Interviewer: The target is protein N-terminal glutamine amidohydrolase from Phlebotominae: MTQDFILFPKIGECSYVSCYCEENVWKLCEQVKKNNPGELPKCYSVFVSNAGRTVPLWRQKAGRGDDKVVIWDYHVFFMHCVGPNRCLVYDLDTTLPFPTYFHKYVTETFRSDLALRPEHH

The starting nanobody, numbered sequentially along its chain, is: QVQLVESGGGVVQAGGSLRLSCAASGSDYEIIASAWYRQAPGNVRRLVAAIRASGGATNYEDSVRGRFTISRDNAENTVSLQMNSLKPEDTAIYYCNVRVFETGTFYASRSWGQGTQVTVSS

The two are predicted to dock like this:
């Protein structure tokens, strides 16, 4: 089994503050441009929204209750697609591992009926 | 509803200092994070510094690290930005931002101040 390429192997090497997901994603993109520019075409900023601007998220560091829930007007996360149907999510606001495979991230974080809008870098 | 008022902007010579302050008012909210953004003419608004309400974790834009310090005072409901060793490229409108929970709910939102101009002359 070939190991997947890990763009950001240590969370502690990234300068982040939770609750500022768009800024965290922007900084991750800049690190790829600087350190691994050949990987940038495989990277996406994924925007999560709905018509009501009420996006419930589970497993959030800033979340409330046992399930660590927060409802935001939108959310954004960084995704690196290392192969067909093999995308790694790097989200600093989640209690999930850094990174987490896309399918697990989606299943644990929100309902499948939310709109996801990936943007290339 | 949270309302934000920035103060402390102005004109200063290069190498000087300014302290920005942002007072939050209103009721039925809990601040979970605060930040300062800036927008120079012809550019997009960018994060300068952020601080969490609990634990005090901070983050800074690389160009201001070591020169700017973000801090907060929970008793006064204020967040401040101490700006030292100012350069002309620090000239911008500075905006306060907070991330809040509505009291007793899971709903979170983002609120912005009106902005305060900082002009650094050479």
């Amino acid at each position: 089994m070939t190991q997947d390429f890990i763009l950001f192997p240590k969370i502690g090497e990234c300068s982040y503050v939770s609750c500022y997901c768009e800024e965290n994603v922007w900084k991750l993109c800049e690190q790829v441009k600087k350190n691994n520019p050949g990987e940038l075409p495989k990277c996406y900023s994924v925007f999560v929204s709905n018509a009501g601007r009420t996006v419930p998220l589970w497993r959030q560091k800033a979340g409330r209750g046992d399930d660590k829930v927060v409802i935001w007007d939108y959310h954004v996360f960084f995704m690196h697609c290392v192969g067909p149907n093999r995308c790694l999510v790097y989200d600093l606001d989640t209690t999930l591992p850094f990174p987490t495979y896309f399918h697990k991230y989606v299943t644990e974080t929100f309902r499948s009926d939310l709109a996801l809008r990936p943007e290339h870098h | 509803q949270v309302q934000l008022v920035e103060s402390g902007g102005g004109v200063v010579q290069a190498g000087g200092s300014l302290r920005l302050s942002c007072a939050a008012s209103g009721s039925d909210y809990e601040i979970i994070a605060s930040a300062w953004y800036r927008q120079a003419p012809g550019n997009v608004r960018r994060l300068v510094a952020a601080i969490r309400a609990s634990g005090g974790a901070t983050n800074y834009e690389d160009s201001v690290r070591g020169r700017f310090t973000i801090s907060r005072d929970n008793a006064e409901n204020t967040v401040s930005l101490q700006m030292n060793s100012l350069k002309p490229e620090d000239t911008a409108i500075y905006y306060c931002n907070v991330r809040v929970f509505e009291t007793g709910t899971f709903y979170a939102s983002r609120s912005w101040g009106q902005g305060t101009q900082v002009t650094v002359s050479s």

All structures and shifts in binding here are predictions, not measurements.

What do S34F in the binder's CDR1 and F101P in its CDR3 do?

Designer: Computed binding goes down sharply. S34 only grazes target Y20, but F101 rests against target A62, R64 and V70. Proline removes that aromatic surface and constrains the loop, a plausible cost, though the mutant has no reliable structure to confirm it.

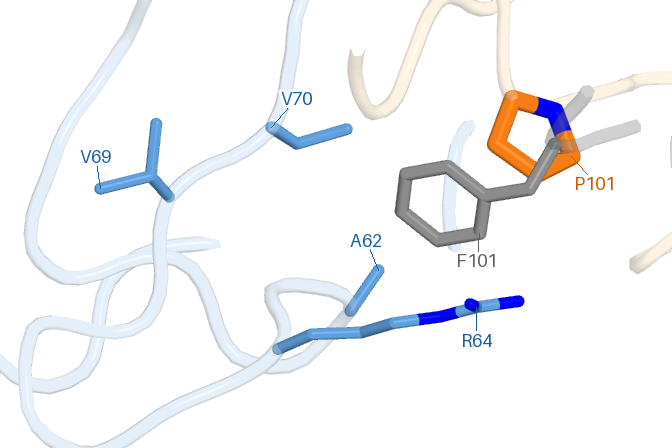
F101P near target A62, R64 and V70, with the old side chain gray, the new one orange and target residues blue. Each close-up shows one of several predicted models, with close polar atoms joined by dashes; the discussion ignores those that don't recur across predictions.

Interviewer: With the start still our template, what about A33S, S34T and A108P?

Designer: That mutant ranks worse. A33 and S34 lie by target Y20, while A108 in CDR3 makes a backbone hydrogen bond with target I71. Proline lacks an amide hydrogen and could disrupt that pairing, but the mutant's placement is uncertain.

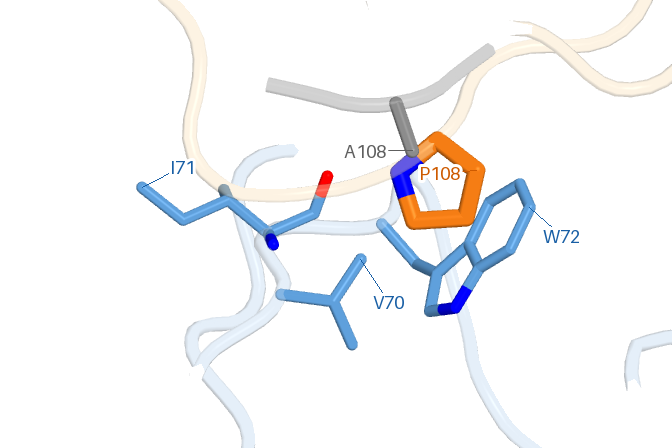
A108P, overlaid on the template's pose, beside target V70, I71 and W72.

Interviewer: And E30W with A33L, both in CDR1?

Designer: The predicted effect is strongly negative. Tryptophan cannot keep E30's salt bridge to target R64, and leucine may crowd target Y20 where alanine fits. Without a dependable model of the complex, both remain inferences.

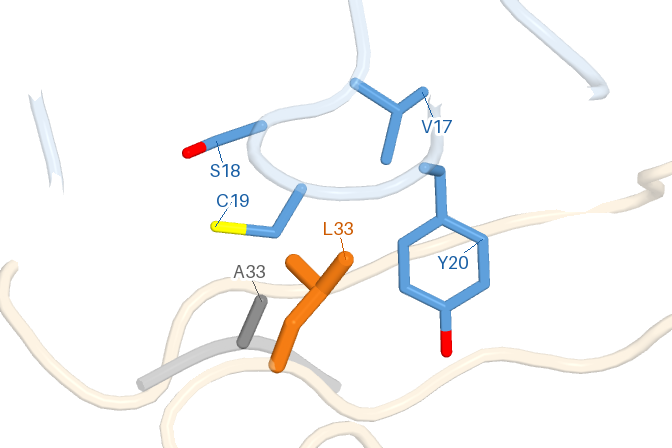
A33L beside target V17, S18, C19 and Y20.

Interviewer: How do A33Y, N97L and G104Y fare?

Designer: They make a far poorer predicted binder. In the template, target Y20 touches A33 and hydrogen-bonds to N97 in CDR3, while G104 skims target R64. The new arrangement is unclear, but leucine cannot supply that side-chain bond, and either tyrosine may be too large.

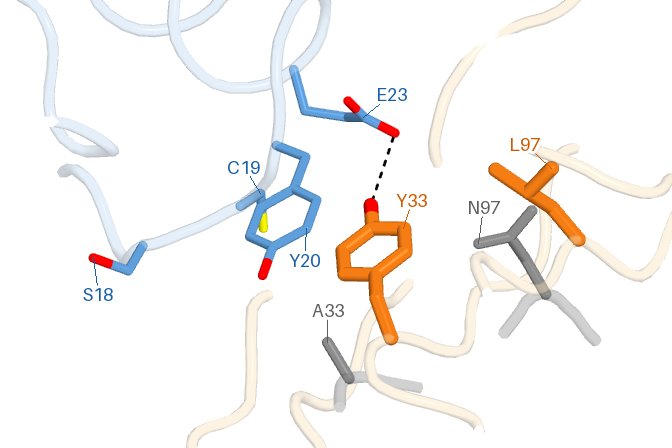
A33Y and N97L around target C19, Y20 and E23.

Interviewer: What happens with T105S and A108L in CDR3?

Designer: Computed binding goes up greatly, and this becomes the template. L108 keeps the backbone bond to target I71 and the contact with target W72, and also reaches target C19 and V70. Filling that hydrophobic patch probably helps, though neither change is tested alone. Position 105 loses its backbone bond to target R64. Elsewhere, Y107 gains contacts with target R53 and D73, and R46 leaves target W26.

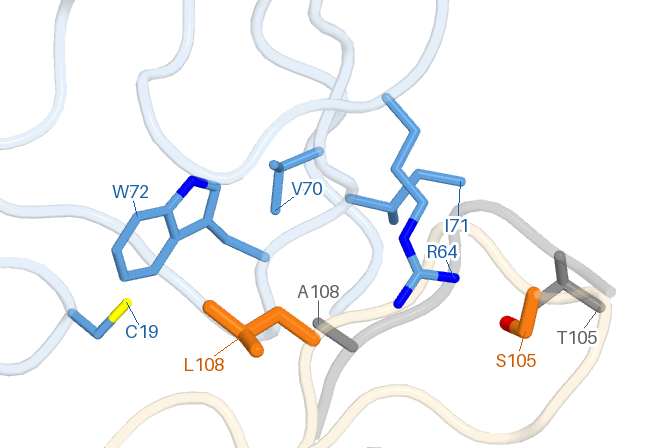
A108L and T105S with target C19, R64, V70, I71 and W72.

Interviewer: On that template, what do E30D, V100A and F106L give?

Designer: The mutant ranks better, so all three carry forward. The shorter D30 keeps the salt bridge to target R64. L106 retains its backbone pairing with target I71, but lies against target V69 instead of R64, which may suit an aliphatic side chain. Position 100 has no lasting target contact either way, and Y107 loses its bond to target R53's backbone. No single change can take the credit.

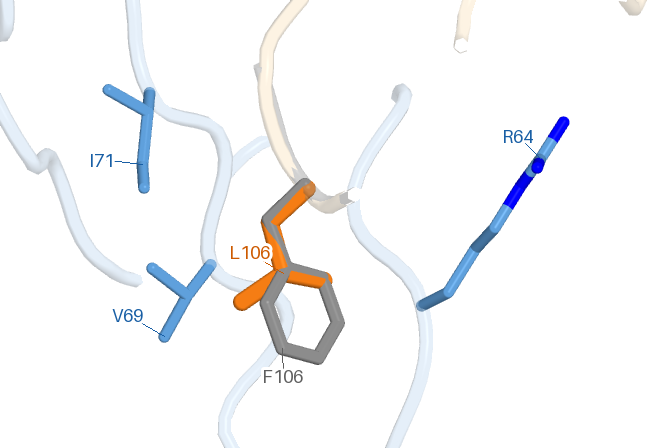
F106L among target R64, V69 and I71.

Interviewer: What about D30I, I51V and L108T?

Designer: Together they rank far worse. Isoleucine forfeits the salt bridge to target R64. T108 keeps the backbone pairing and adds a hydrogen bond to target I71, yet loses target C19 and V70, suggesting that hydrophobic reach matters more. Position 51 in CDR2 stays marginal. A35's bond to target Y20 and D62's salt bridge to target K34 also disappear.

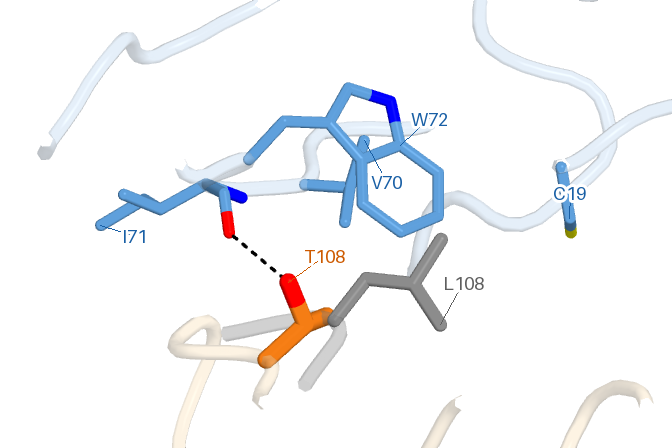
L108T beside target C19, V70, I71 and W72.

Interviewer: And I32V, R99K and F101S?

Designer: Predicted binding falls steeply. I32 touches target C19, while R99 in CDR3 bonds to that residue's backbone, lies against target Y20 and pairs with target D73. Lysine keeps the charge but lacks arginine's branched hydrogen-bonding group, and serine gives up F101's ring. Either could matter, but the mutant cannot be placed reliably.

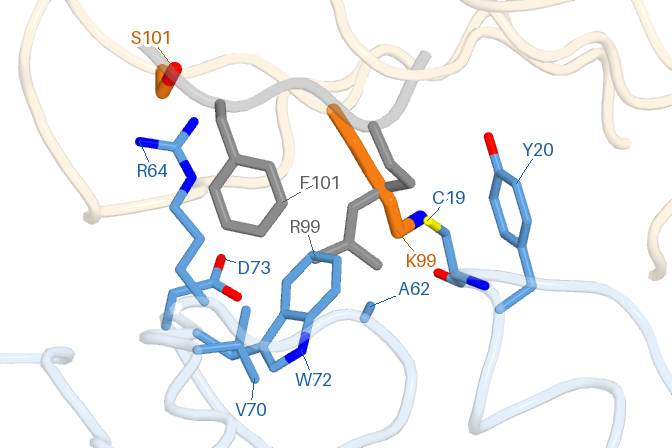
R99K and F101S with target C19, Y20, R64, V70 and D73.

Interviewer: How does T58V with L106T and Y107L compare?

Designer: It is a poorer predicted binder. T106 preserves the backbone pairing but no longer nestles against target I71, and L107 keeps target I71 while losing target D73. Thinner coverage of this stretch may explain the result, since position 58 in CDR2 hardly meets the target in either form.

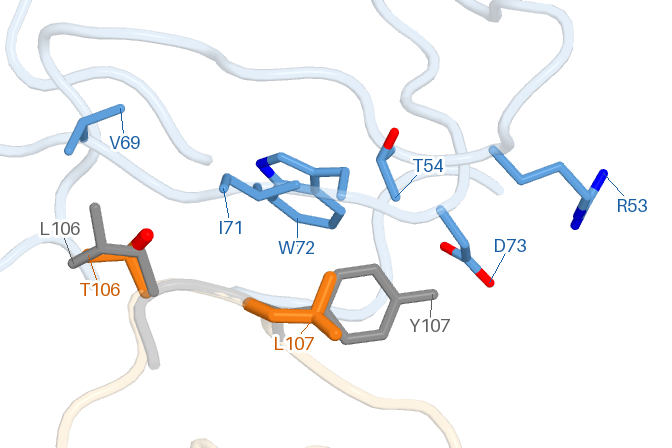
L106T and Y107L along target V69, I71 and D73.

Interviewer: What do T58Y and L108Y do?

Designer: The predicted effect is large and negative. T58 only brushes target residues 13 to 17, whereas L108 fits against target C19, V70 and W72. Tyrosine may be too bulky or polar for that patch, but no trustworthy structure emerges, and Y58 may contribute.

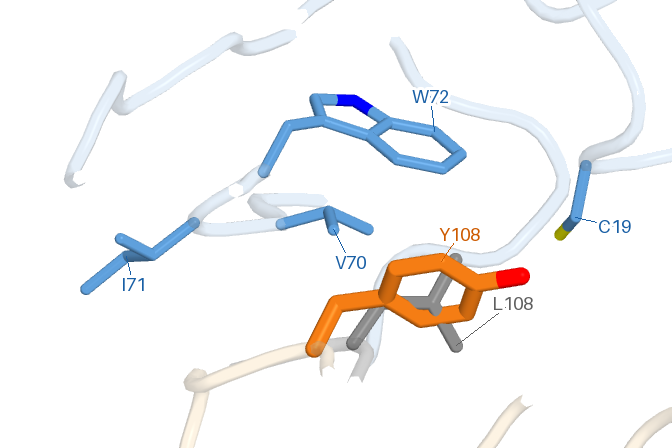
L108Y near target C19, V70 and W72.

Interviewer: What about A33S, N59F and L108F?

Designer: That combination ranks far worse. S33 gains a hydrogen bond to target Y20, but F59 in CDR2 loses target S15 and Y16, and F108 loses target V70. The binder shifts, making some new contacts while breaking D30's salt bridge and A35's bond to target Y20. The larger rings may not fit the original position.

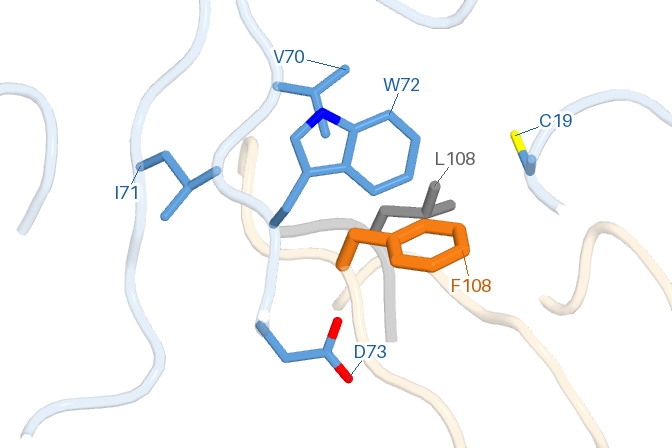
L108F beside target C19, V70, I71 and W72.

Interviewer: And I32A with the reversions A100V and L106F?

Designer: Computed binding goes down. A32 scarcely reaches target C19, F106 trades target V69 for R64, and position 100 still makes no steady contact. This fits a preference for leucine at 106, although shortening I32 could equally be responsible.

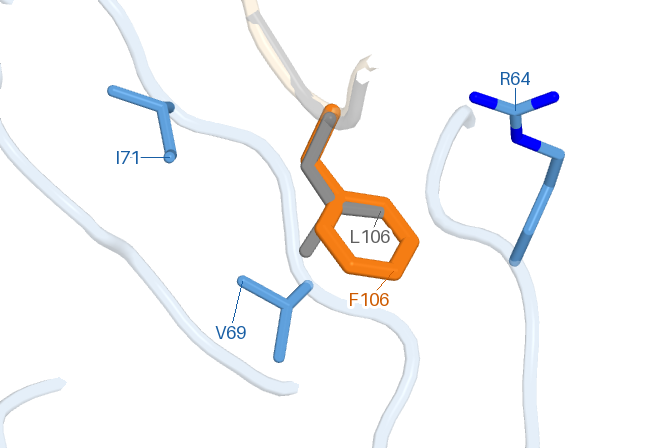
L106F among target R64, V69 and I71.

Interviewer: How do D30W and R99N turn out?

Designer: They give a much poorer predicted binder. Both remove a charge used in a salt bridge, D30's with target R64 and R99's with target D73. Asparagine may also be too short to reach target C19, though the new contacts are too uncertain to read.

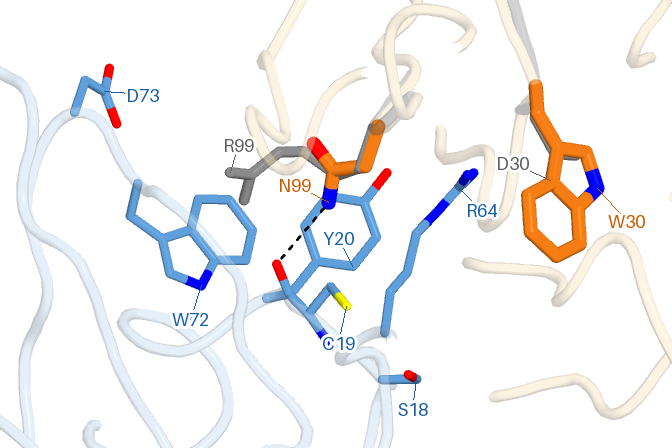
R99N and D30W with target C19, Y20, R64 and D73.

Interviewer: What follows from A33P and Y107E?

Designer: Computed binding drops a long way. Proline may distort CDR1 beside target Y20. Y107 lies against target I71 and D73, so glutamate would bring a negative charge close to another. With no convincing pose, these are only possibilities.

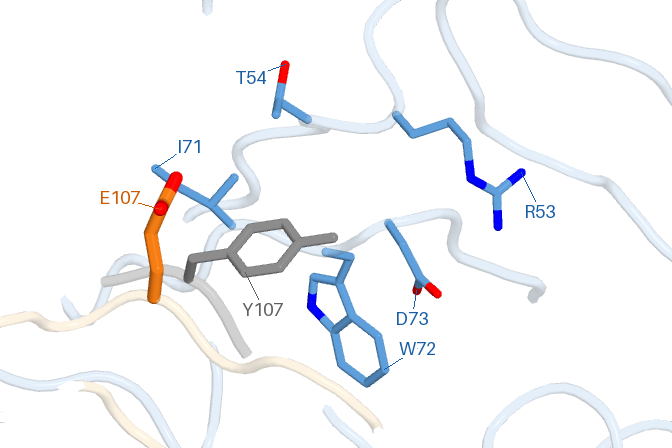
Y107E, superimposed on the template's pose, near target R53, I71 and D73.

Interviewer: And N59H with R110V?

Designer: The mutant ranks much worse. N59 sits along target S15, Y16 and V17, where histidine may fit poorly. R110 in CDR3 touches target Y74 and forms a salt bridge with target D73, which valine cannot replace. How this mutant would dock is unresolved.

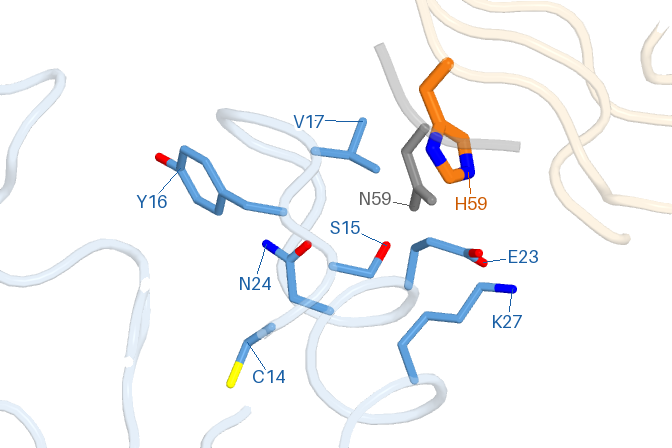
N59H beside target S15, Y16 and V17.

Interviewer: What about I32H, Y107H and R110L?

Designer: Their predicted effect is strongly negative. H32 keeps target C19 and adds target A62, but H107 loses target D73, and L110 gives up both the salt bridge there and target Y74. D62 also parts from target K34, and F101 from target R64. The reduced contact around target D73 is a likely contributor.

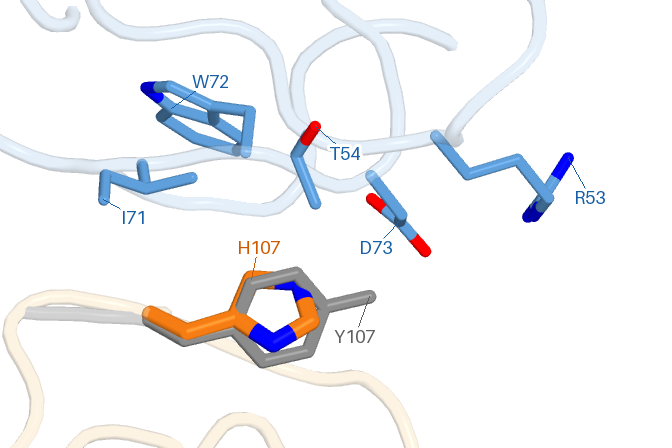
Y107H near target I71, W72 and D73.

Interviewer: Which design comes out best overall?

Designer: The one carrying E30D, V100A, T105S, F106L and A108L. It ranks far better than the start, with moderate confidence in its predicted interface. Its sequence is: QVQLVESGGGVVQAGGSLRLSCAASGSDYDIIASAWYRQAPGNVRRLVAAIRASGGATNYEDSVRGRFTISRDNAENTVSLQMNSLKPEDTAIYYCNVRAFETGSLYLSRSWGQGTQVTVSS

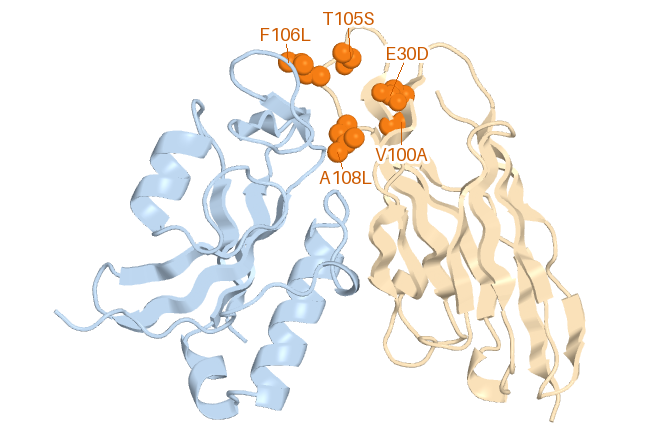
The final complex, with the target pale blue, the binder pale orange and side chains that differ from the start as orange spheres.

Interviewer: So what does this target want from a binder?

Designer: The predictions favor a CDR3 whose backbone pairs with target I71 at positions 106 and 108, with leucine at both to cover target V69, V70, C19 and W72. They also favor aromatic F101 and Y107, an acid at 30 facing target R64, and arginines at 99 and 110 facing target D73. Around target Y20, the best design keeps small A33 and A35, hydrogen-bonding N97 and framework Y37. I32 and N59 meet the same target loop, and framework D62 pairs with target K27 and K34.

They disfavor losing the charges at 30, 99 and 110, adding bulk at 33 or 59, putting threonine or an aromatic ring at 108, and placing proline at 33, 101 or 108. Since every mutant combines changes, each preference at a single position remains an inference.